Mutations in a minibinder against a pyridoxamine 5'-phosphate oxidase family protein

The target is a pyridoxamine 5'-phosphate oxidase family protein from Burkholderiaceae.

Target sequence: MPILTAEMLDIIQRTILSFVATINKDGSPNLSPKASLIAHNDALFFADIASPQTIKNILRNPEISINVVDVFSRRGYRFNGRATVLPVGDVDRDFVAEWVWRTNGRDYPVDHVVRIDVREALPLLSPAYRFGAGVSEKGLRETYMAKYGVEKQNQSALE

Starting binder sequence: SDDDEAEVRKIMIDIFNIDDFDGDDLEDKLELALLAQIYMQTGDEKFFKKLLKLYEKIKRRRR

Predicted complex (target, then binder):
């Protein structure tokens, strides 16, 4: 059974920015933003362009945690698992690098590609989902889009 | 549009490709990330246009 669900893939795609946690040599946390998180073959991947501390950490200790958050619906996921820096010639490395080159150009520097074998995917939920009366994803999205200054589209104009 | 969604992703990859946020344009980078999430969830092209303007501002500052 796949661990990555369609909902998880949708949140990854619609939020774009993820935060990748790795373990420094001294045991302290490192947190690095990544906009290249994608799902492929029931694993997660990101491209390393200029994140040498993240790569160094993974090579020493492959434990990794990744957050994605939809700030409007007030929910997301934490993906915990093990990271592997893929060697040159790996077919999944080539797949991700080619995707980045198609997106950003043939000369865009992709230094590494990291595969995450996800051990668990844990929901991140606003407390409103547990303790709020009548709370829905649609309702929270509307509330927080309005709070952040995003006007609702006029449904009549779309017909 | 699909082309505009791809451009947003290109921009986000270009801006968020290092281990941390550099401090000189942190506010603009945070606004960029918010605009991207708005556009991806609404399809409203005015947010794409705002995102493009902000990206050009960030690029000019890096030079």

All structures and binding changes here are computed predictions for each variant, not measurements.

It seems that Arg9→Gln, Asn17→Asp and Asp22→Pro, placed in the starting binder, are favorable to predicted binding. In the loop after helix 1, Asn17 hydrogen-bonds to target Tyr108, whereas Asp17 lies against target Lys34, Ala35 and Ser36, bonding to the backbone of the latter two and to the serine hydroxyl. Such donors plausibly suit a carboxylate. In helix 1, Gln9 trades arginine's bonds with target Gln13 for one to the Ala35 backbone. Position 22 has no stable contact either way. The credit is shared, and this mutant becomes the working design.

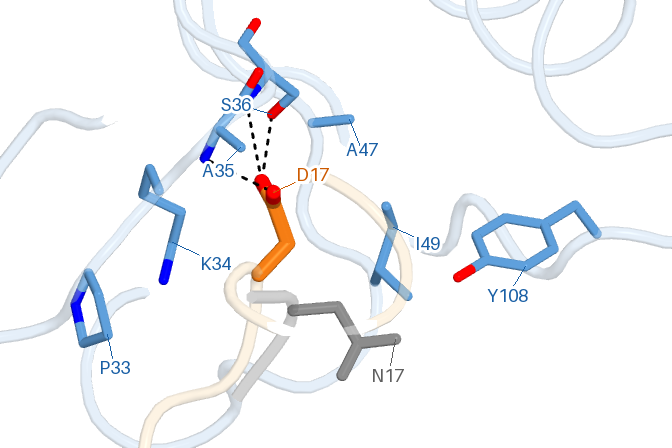
Asn17→Asp near target Lys34, Ala35, Ser36 and Tyr108, with the old side chain gray, the new one orange and target residues blue. These views use one predicted model apiece and draw its polar contacts as dashes; the text goes by what most predictions agree on, which may be fewer bonds.

In this binder, Leu26→Ala, Glu27→Ala and Met40→Val do not appreciably alter predicted binding. Positions 26 and 27 in helix 2 stay off the target, and valine rests against target Arg14 and Ile16 as methionine does. A short hydrophobic side chain appears sufficient there. The mutations are not kept.

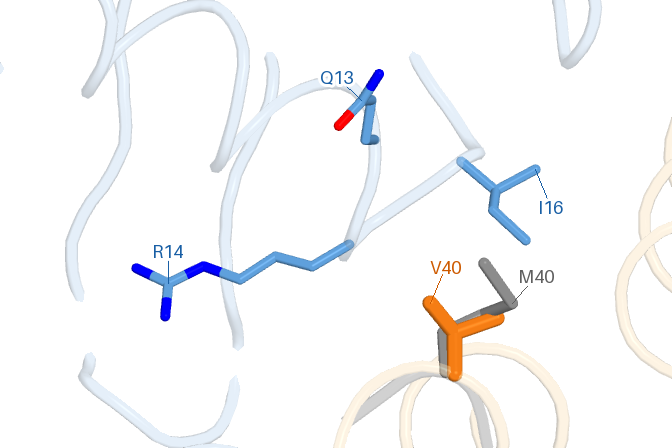
Met40→Val beside target Gln13, Arg14 and Ile16.

Status of Ile13→Val with Ala33→Arg: predicted affinity diminished versus the working design. Val13 in helix 1 still meets target Ala35, Ser36, Asn104 and Tyr108, but with one carbon fewer it may fill the space less well. Ala33 only grazes target Leu17, while arginine presses on Leu17 and Phe19, putting a charge against a hydrophobic surface. Either mutation could be responsible.

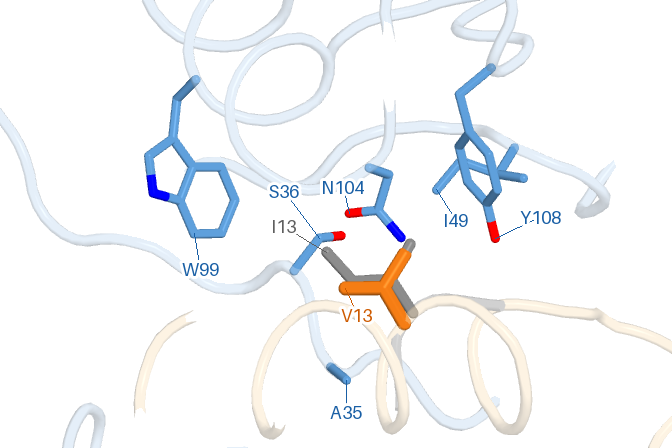
Ile13→Val among target Ala35, Ser36, Asn104 and Tyr108.

Here's the takeaway for Leu34→Met, Ile38→Tyr and Asp44→Glu: modelled binding holds steady. Both helix 2 positions remain on target Phe72. Met34 also reaches target Tyr148, and Tyr38 exchanges target Val150 for Met145 and Gly149. Loop residue 44 loses its hydrogen bond to target Asn154. The patch seems to accept larger side chains without an evident net benefit, and the working design stays.

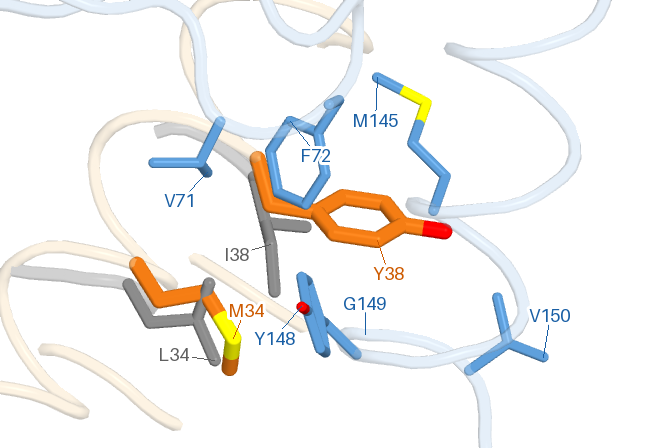
Ile38→Tyr and Leu34→Met near target Phe72, Met145 and Tyr148.

Carrying Asp17→Val, Met40→His and Gln41→Asn, the binder is severely impaired in predicted binding relative to the working design. Val17 touches target Ile49 and Tyr108 but cannot reproduce aspartate's hydrogen bonds to Ala35 and Ser36. The shorter Asn41 in helix 2 keeps the bond to target Arg141 and loses the one to Asp70, while His40 retains methionine's partners. The lost polar contacts are the likeliest cause.

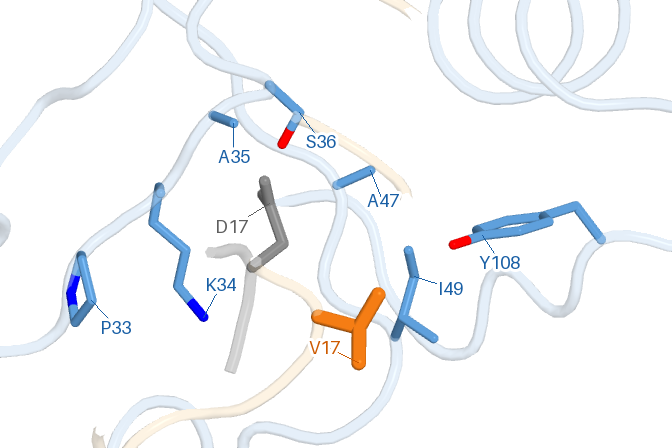
Asp17→Val with target Ala35, Ser36, Ile49 and Tyr108.

It seems that Asp24→Ala, Gln37→Ile and Met40→Val, placed in the working design, are highly unfavorable to computed binding. Gln37 in helix 2 lies on target Thr15 and hydrogen-bonds to the backbone of Val69 and Val71. Isoleucine has no polar tip and simply leans on target Phe72. Since loop position 24 makes no lasting contact and Val40 is tolerated in an earlier mutant, suspicion falls on position 37.

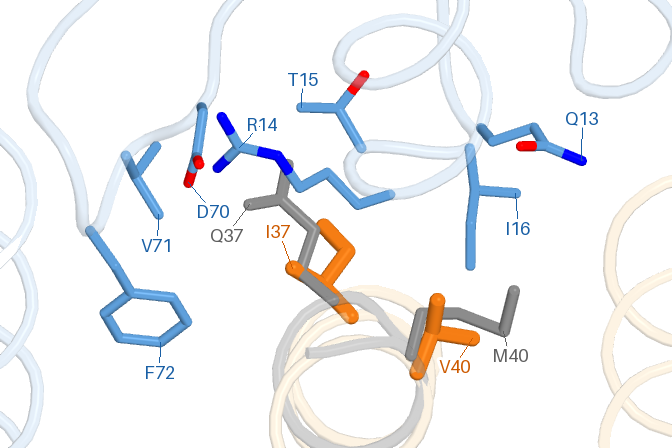
Gln37→Ile and Met40→Val near target Arg14, Thr15, Val71 and Phe72.

In this binder, Ile13→Leu, Asp14→Glu and Phe16→Leu sharply reduce predicted binding. All three sit in helix 1. Leu16 touches target Ala35 in place of Leu17 and Pro33, which the phenyl ring covers. Glu14 bonds to target Tyr108 through its backbone, where aspartate uses its side chain, and Leu13 trades packing on that tyrosine for target Trp99 and Thr103. Even conservative mutations appear to upset the fit of this helix.

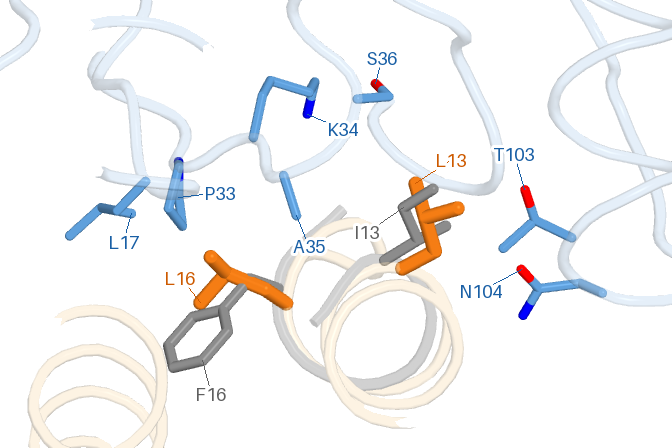
Ile13→Leu and Phe16→Leu with target Leu17, Pro33, Ala35 and Asn104.

Status of Asp14→Gln, Asp17→Asn and Gln37→Glu: expected affinity greatly diminished. Gln14 rests on target Tyr108 without aspartate's hydrogen bond. Asn17 gives up target Ser36 and gains bonds to Ala47, Ile49, Ala50 and Ser51. Glu37 bonds to the backbone of target Ile16 instead of Val69 and Val71. The new bonds apparently fail to compensate for the old, though no single mutation can be blamed.

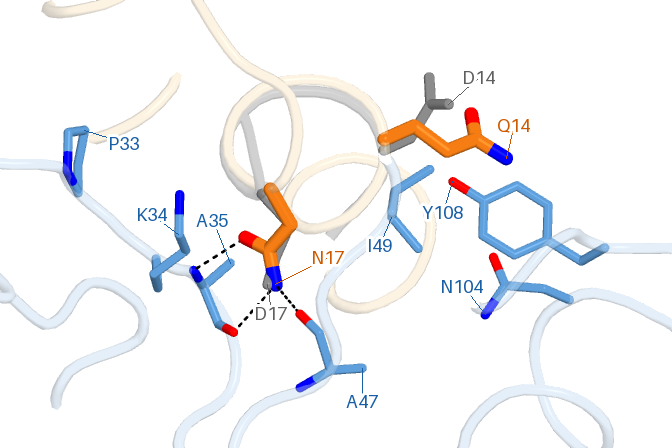
Asp17→Asn and Asp14→Gln near target Ala35, Ala47, Ile49 and Tyr108.

The takeaway for Gln9→Glu with Phe21→Tyr: predicted binding deteriorates badly. Glu9 stays against target Trp99 and Thr103 but loses the bond to the Ala35 backbone, perhaps because a carboxylate cannot donate a hydrogen bond as an amide can. In the loop, Tyr21 loses phenylalanine's hold on target Pro33, and binder Ile18 lets go of target Ser32 and Ala50.

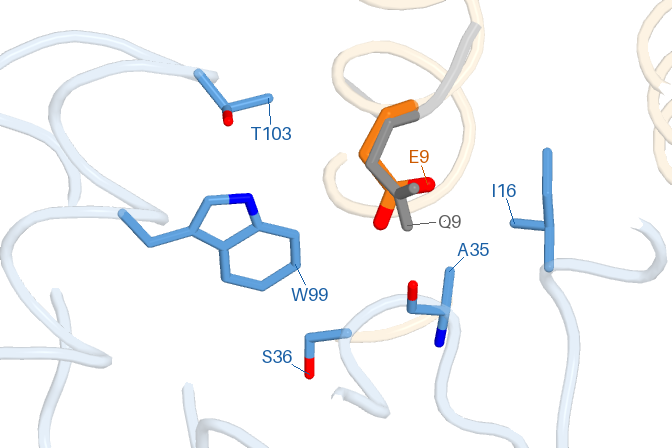
Gln9→Glu beside target Ala35, Trp99 and Thr103.

Carrying Phe16→Ala, Asp44→Glu and Phe47→Tyr, the binder is predicted to bind far more weakly than the working design. Ala16 touches target Lys34 and Ala35 but no longer Leu17 or Pro33. Glu44 again drops the bond to target Asn154. In helix 3, Tyr47 firms up a faint contact with target Val150 and bonds to the Glu151 backbone. With Glu44 tolerated earlier, the missing ring at position 16 is the probable cost.

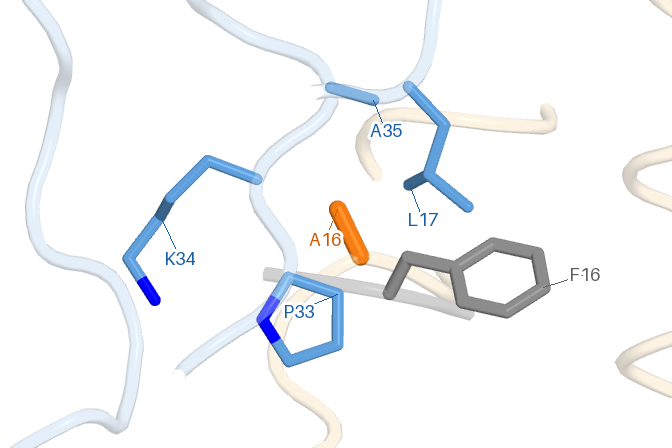
Phe16→Ala with target Leu17, Pro33, Lys34 and Ala35.

It seems that Met12→Leu, Asp14→Glu and Gln37→Arg are unfavorable to modelled binding in the working design. Leu12 in helix 1 keeps the contact with target Ile16, but Glu14 only brushes target Tyr108, losing the hydrogen bond. Arg37 bonds to the backbone of target Thr15 and Leu17 rather than Val69 and Val71. The longer side chains at 14 and 37 may place their polar ends less well.

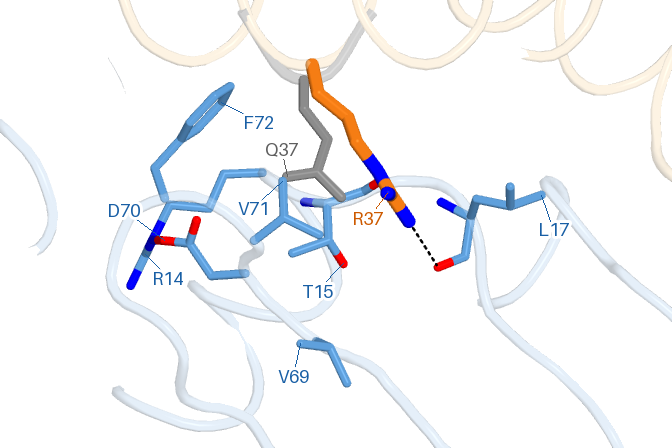
Gln37→Arg near target Thr15, Leu17, Val69 and Val71.

In this binder, Lys10→Tyr and Gln37→Trp reduce predicted binding. Lys10 in helix 1 lies along target Thr103 and Asn104, its backbone bonding to the latter. Tyrosine gains target Tyr108 but loses Thr103 and that bond. Trp37 spreads over target Thr15, Val71 and Phe72, bonding only to the Thr15 backbone. Binder Ile13 and Gln41 also lose some packing, suggesting that the bulky rings disturb their neighbors.

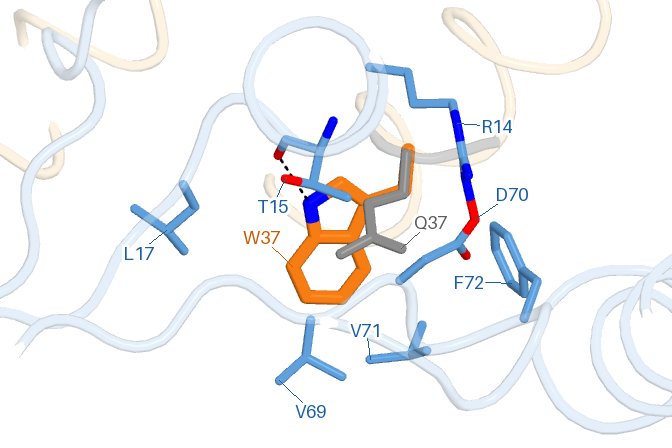
Gln37→Trp beside target Thr15, Val71 and Phe72.

Status of Ile18→Thr with Asp20→Tyr: predicted affinity improved over the working design. Loop residue 18 keeps its backbone bond to target Ser32, and where isoleucine merely touches target Ala50, threonine hydrogen-bonds to that residue's backbone. Position 20 has no stable contact before or after. Pairing a hydroxyl with exposed backbone is a plausible gain, although an effect of Tyr20 cannot be excluded. Both mutations join the working design.

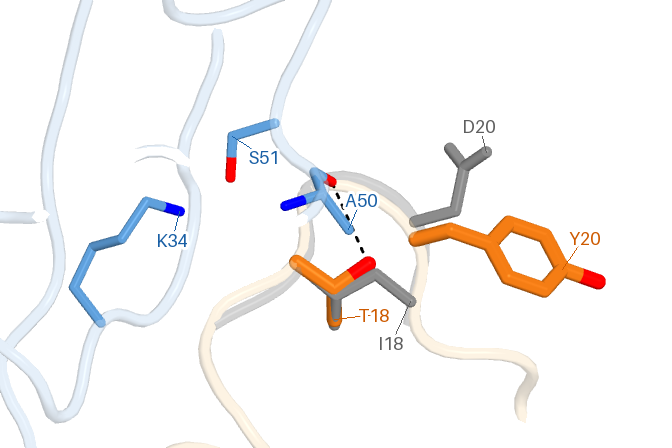
Ile18→Thr and Asp20→Tyr with target Lys34, Ala50 and Ser51.

Here's the takeaway for Asp14→Asn with Leu34→Gly: computed binding deteriorates steeply. Asn14 preserves the hydrogen bond to target Tyr108, though without the charge. Gly34 loses leucine's packing on target Phe72 and Tyr148, and glycine also tends to destabilize helices. That makes position 34 the stronger suspect.

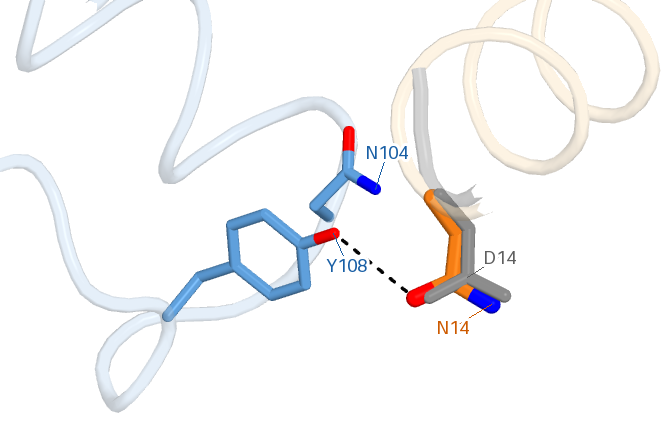
Asp14→Asn beside target Asn104 and Tyr108.

Carrying Asp14→Ser, Gln37→Glu and Phe47→Val, the binder is impaired in predicted binding. The short Ser14 no longer bonds to target Tyr108, and Val47 loses contact with target Val150. Glu37 keeps a bond to the backbone of target Val71 but not Val69, and brings its negative charge close to target Asp70. Repulsion may add to the cost of the lost contacts.

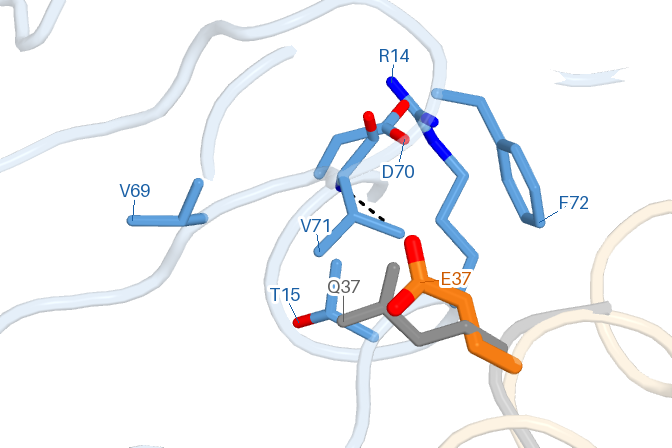
Gln37→Glu near target Val69, Asp70, Val71 and Phe72.

It seems that Val8→Ile and Asp19→Tyr, placed in the working design, are unfavorable to predicted binding. Position 8 in helix 1 only skims target Ile16 either way. Asp19 holds the loop through hydrogen bonds to target Ser32, Ala50, Gln53 and Thr54, while tyrosine just rests on Ala50. Binder Thr18 and Phe21 lose their contacts too. A small carboxylate probably suits this site, at the start of a target helix, better than a ring does.

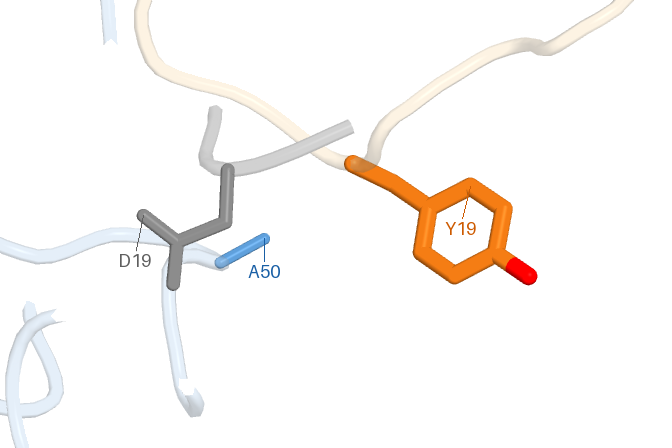
Asp19→Tyr near target Ala50, with the old binder laid onto the new pose.

In this binder, Phe16→Lys, Gln41→Asp and Phe47→Ile drastically reduce expected binding. The mutant cannot be placed reliably on the target, so its new contacts are unknown. In the working design, Phe16 covers target Leu17 and Pro33, Gln41 bonds to target Asp70 and Arg141, and Phe47 touches target Val150. A lysine on a hydrophobic patch and an acid near Asp70 could both be costly.

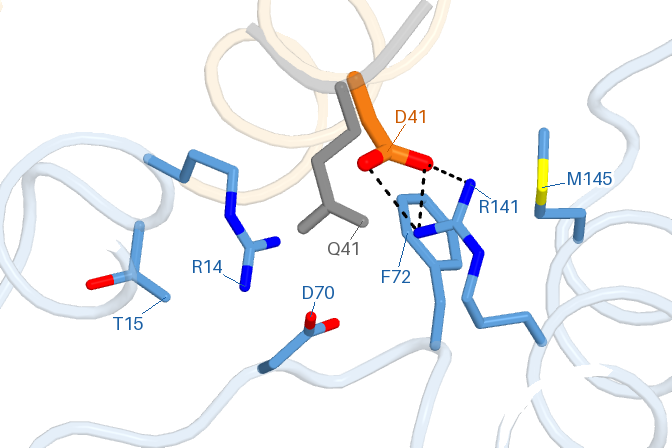
Gln41→Asp with target Arg14, Asp70, Arg141 and Met145.

Status of Leu35→Ser, Met40→Val and Leu51→Gln: modelled affinity improved over the working design. Positions 35 in helix 2 and 51 in helix 3 stay off the target, and Val40 keeps target Arg14 while leaving Ile16. Binder Gln37 switches its bonding from the backbone of target Val69 and Val71 to that of Thr15. Binder Gln41 adds a bond to the target Arg14 backbone, and binder Ile13 regains target Tyr108. Helix 2 may settle differently, but the contacts do not clearly explain the gain. All three mutations are carried forward.

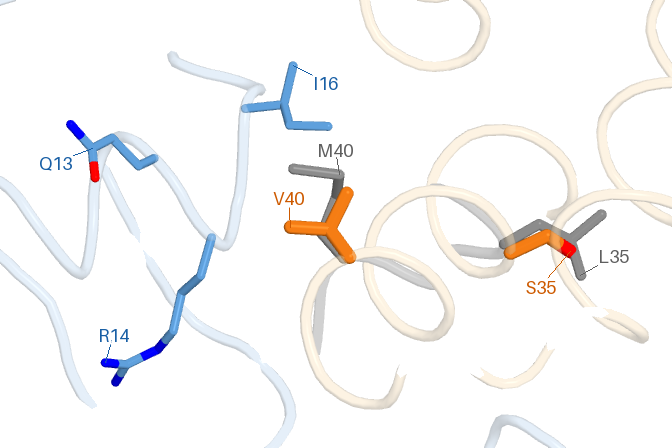
Met40→Val and Leu35→Ser with target Gln13, Arg14 and Ile16.

The takeaway for Ala6→Glu, Gln37→Ile and Asp44→Glu: predicted binding deteriorates. Like alanine, Glu6 in helix 1 hardly reaches the target, and Glu44 gains only a glancing contact with target Asn154. Ile37 sits against target Thr15, Ile16 and Phe72 but lacks glutamine's bond to the Thr15 backbone. Hydrophobic packing again seems a poor substitute for the amide, and the mutant is set aside.

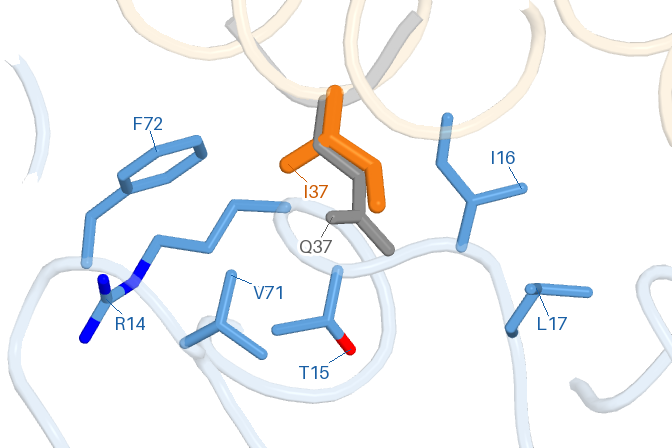
Gln37→Ile beside target Thr15, Ile16 and Phe72.

The best design overall carries Arg9→Gln, Asn17→Asp, Ile18→Thr, Asp20→Tyr, Asp22→Pro, Leu35→Ser, Met40→Val and Leu51→Gln. It is predicted to bind far better than the starting binder, and its interface is modelled with confidence.

Final binder sequence: SDDDEAEVQKIMIDIFDTDYFPGDDLEDKLELALSAQIYVQTGDEKFFKKQLKLYEKIKRRRR

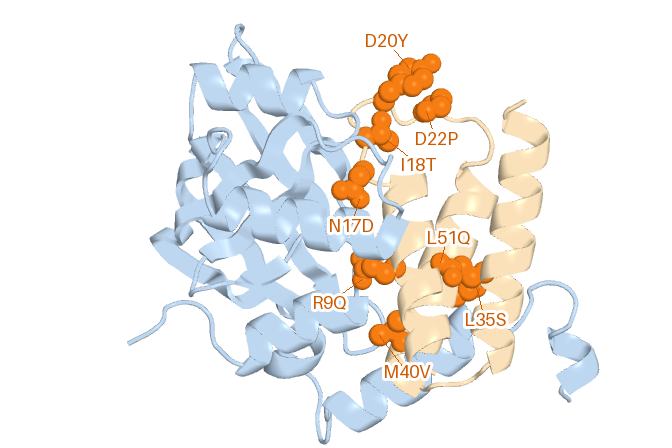
The whole final complex, with the target pale blue, the binder pale orange and side chains that differ from the start as orange spheres.

Because every mutant combines several mutations, preferences at single positions are inferences. The predictions favor a binder loop of small polar residues that bond to the target's backbone and hydroxyl groups: Asp17 at target Ala35 and Ser36, Thr18 at target Ala50, and Asp19 at target Ser32, Gln53 and Thr54. Along helix 1 they favor a neutral amide at 9 for the target Ala35 backbone, isoleucine at 13 among target Ala35, Trp99 and Tyr108, aspartate at 14 for that same tyrosine, and phenylalanine at 16 over target Leu17 and Pro33, with binder Phe21 also on the proline.

On helix 2, the predictions favor hydrophobic side chains at 34 and 38 against target Phe72, and glutamines at 37 and 41, the first for the target backbone and the second for target Asp70 and Arg141. Valine suffices at 40. Every mutant replacing Gln37 fares worse, whether the substitute is aliphatic, aromatic, acidic or basic. The predictions also argue against removing the ring at 16, replacing the aspartates at 14, 17 or 19, placing acids at 9 or 41, and putting glycine at 34.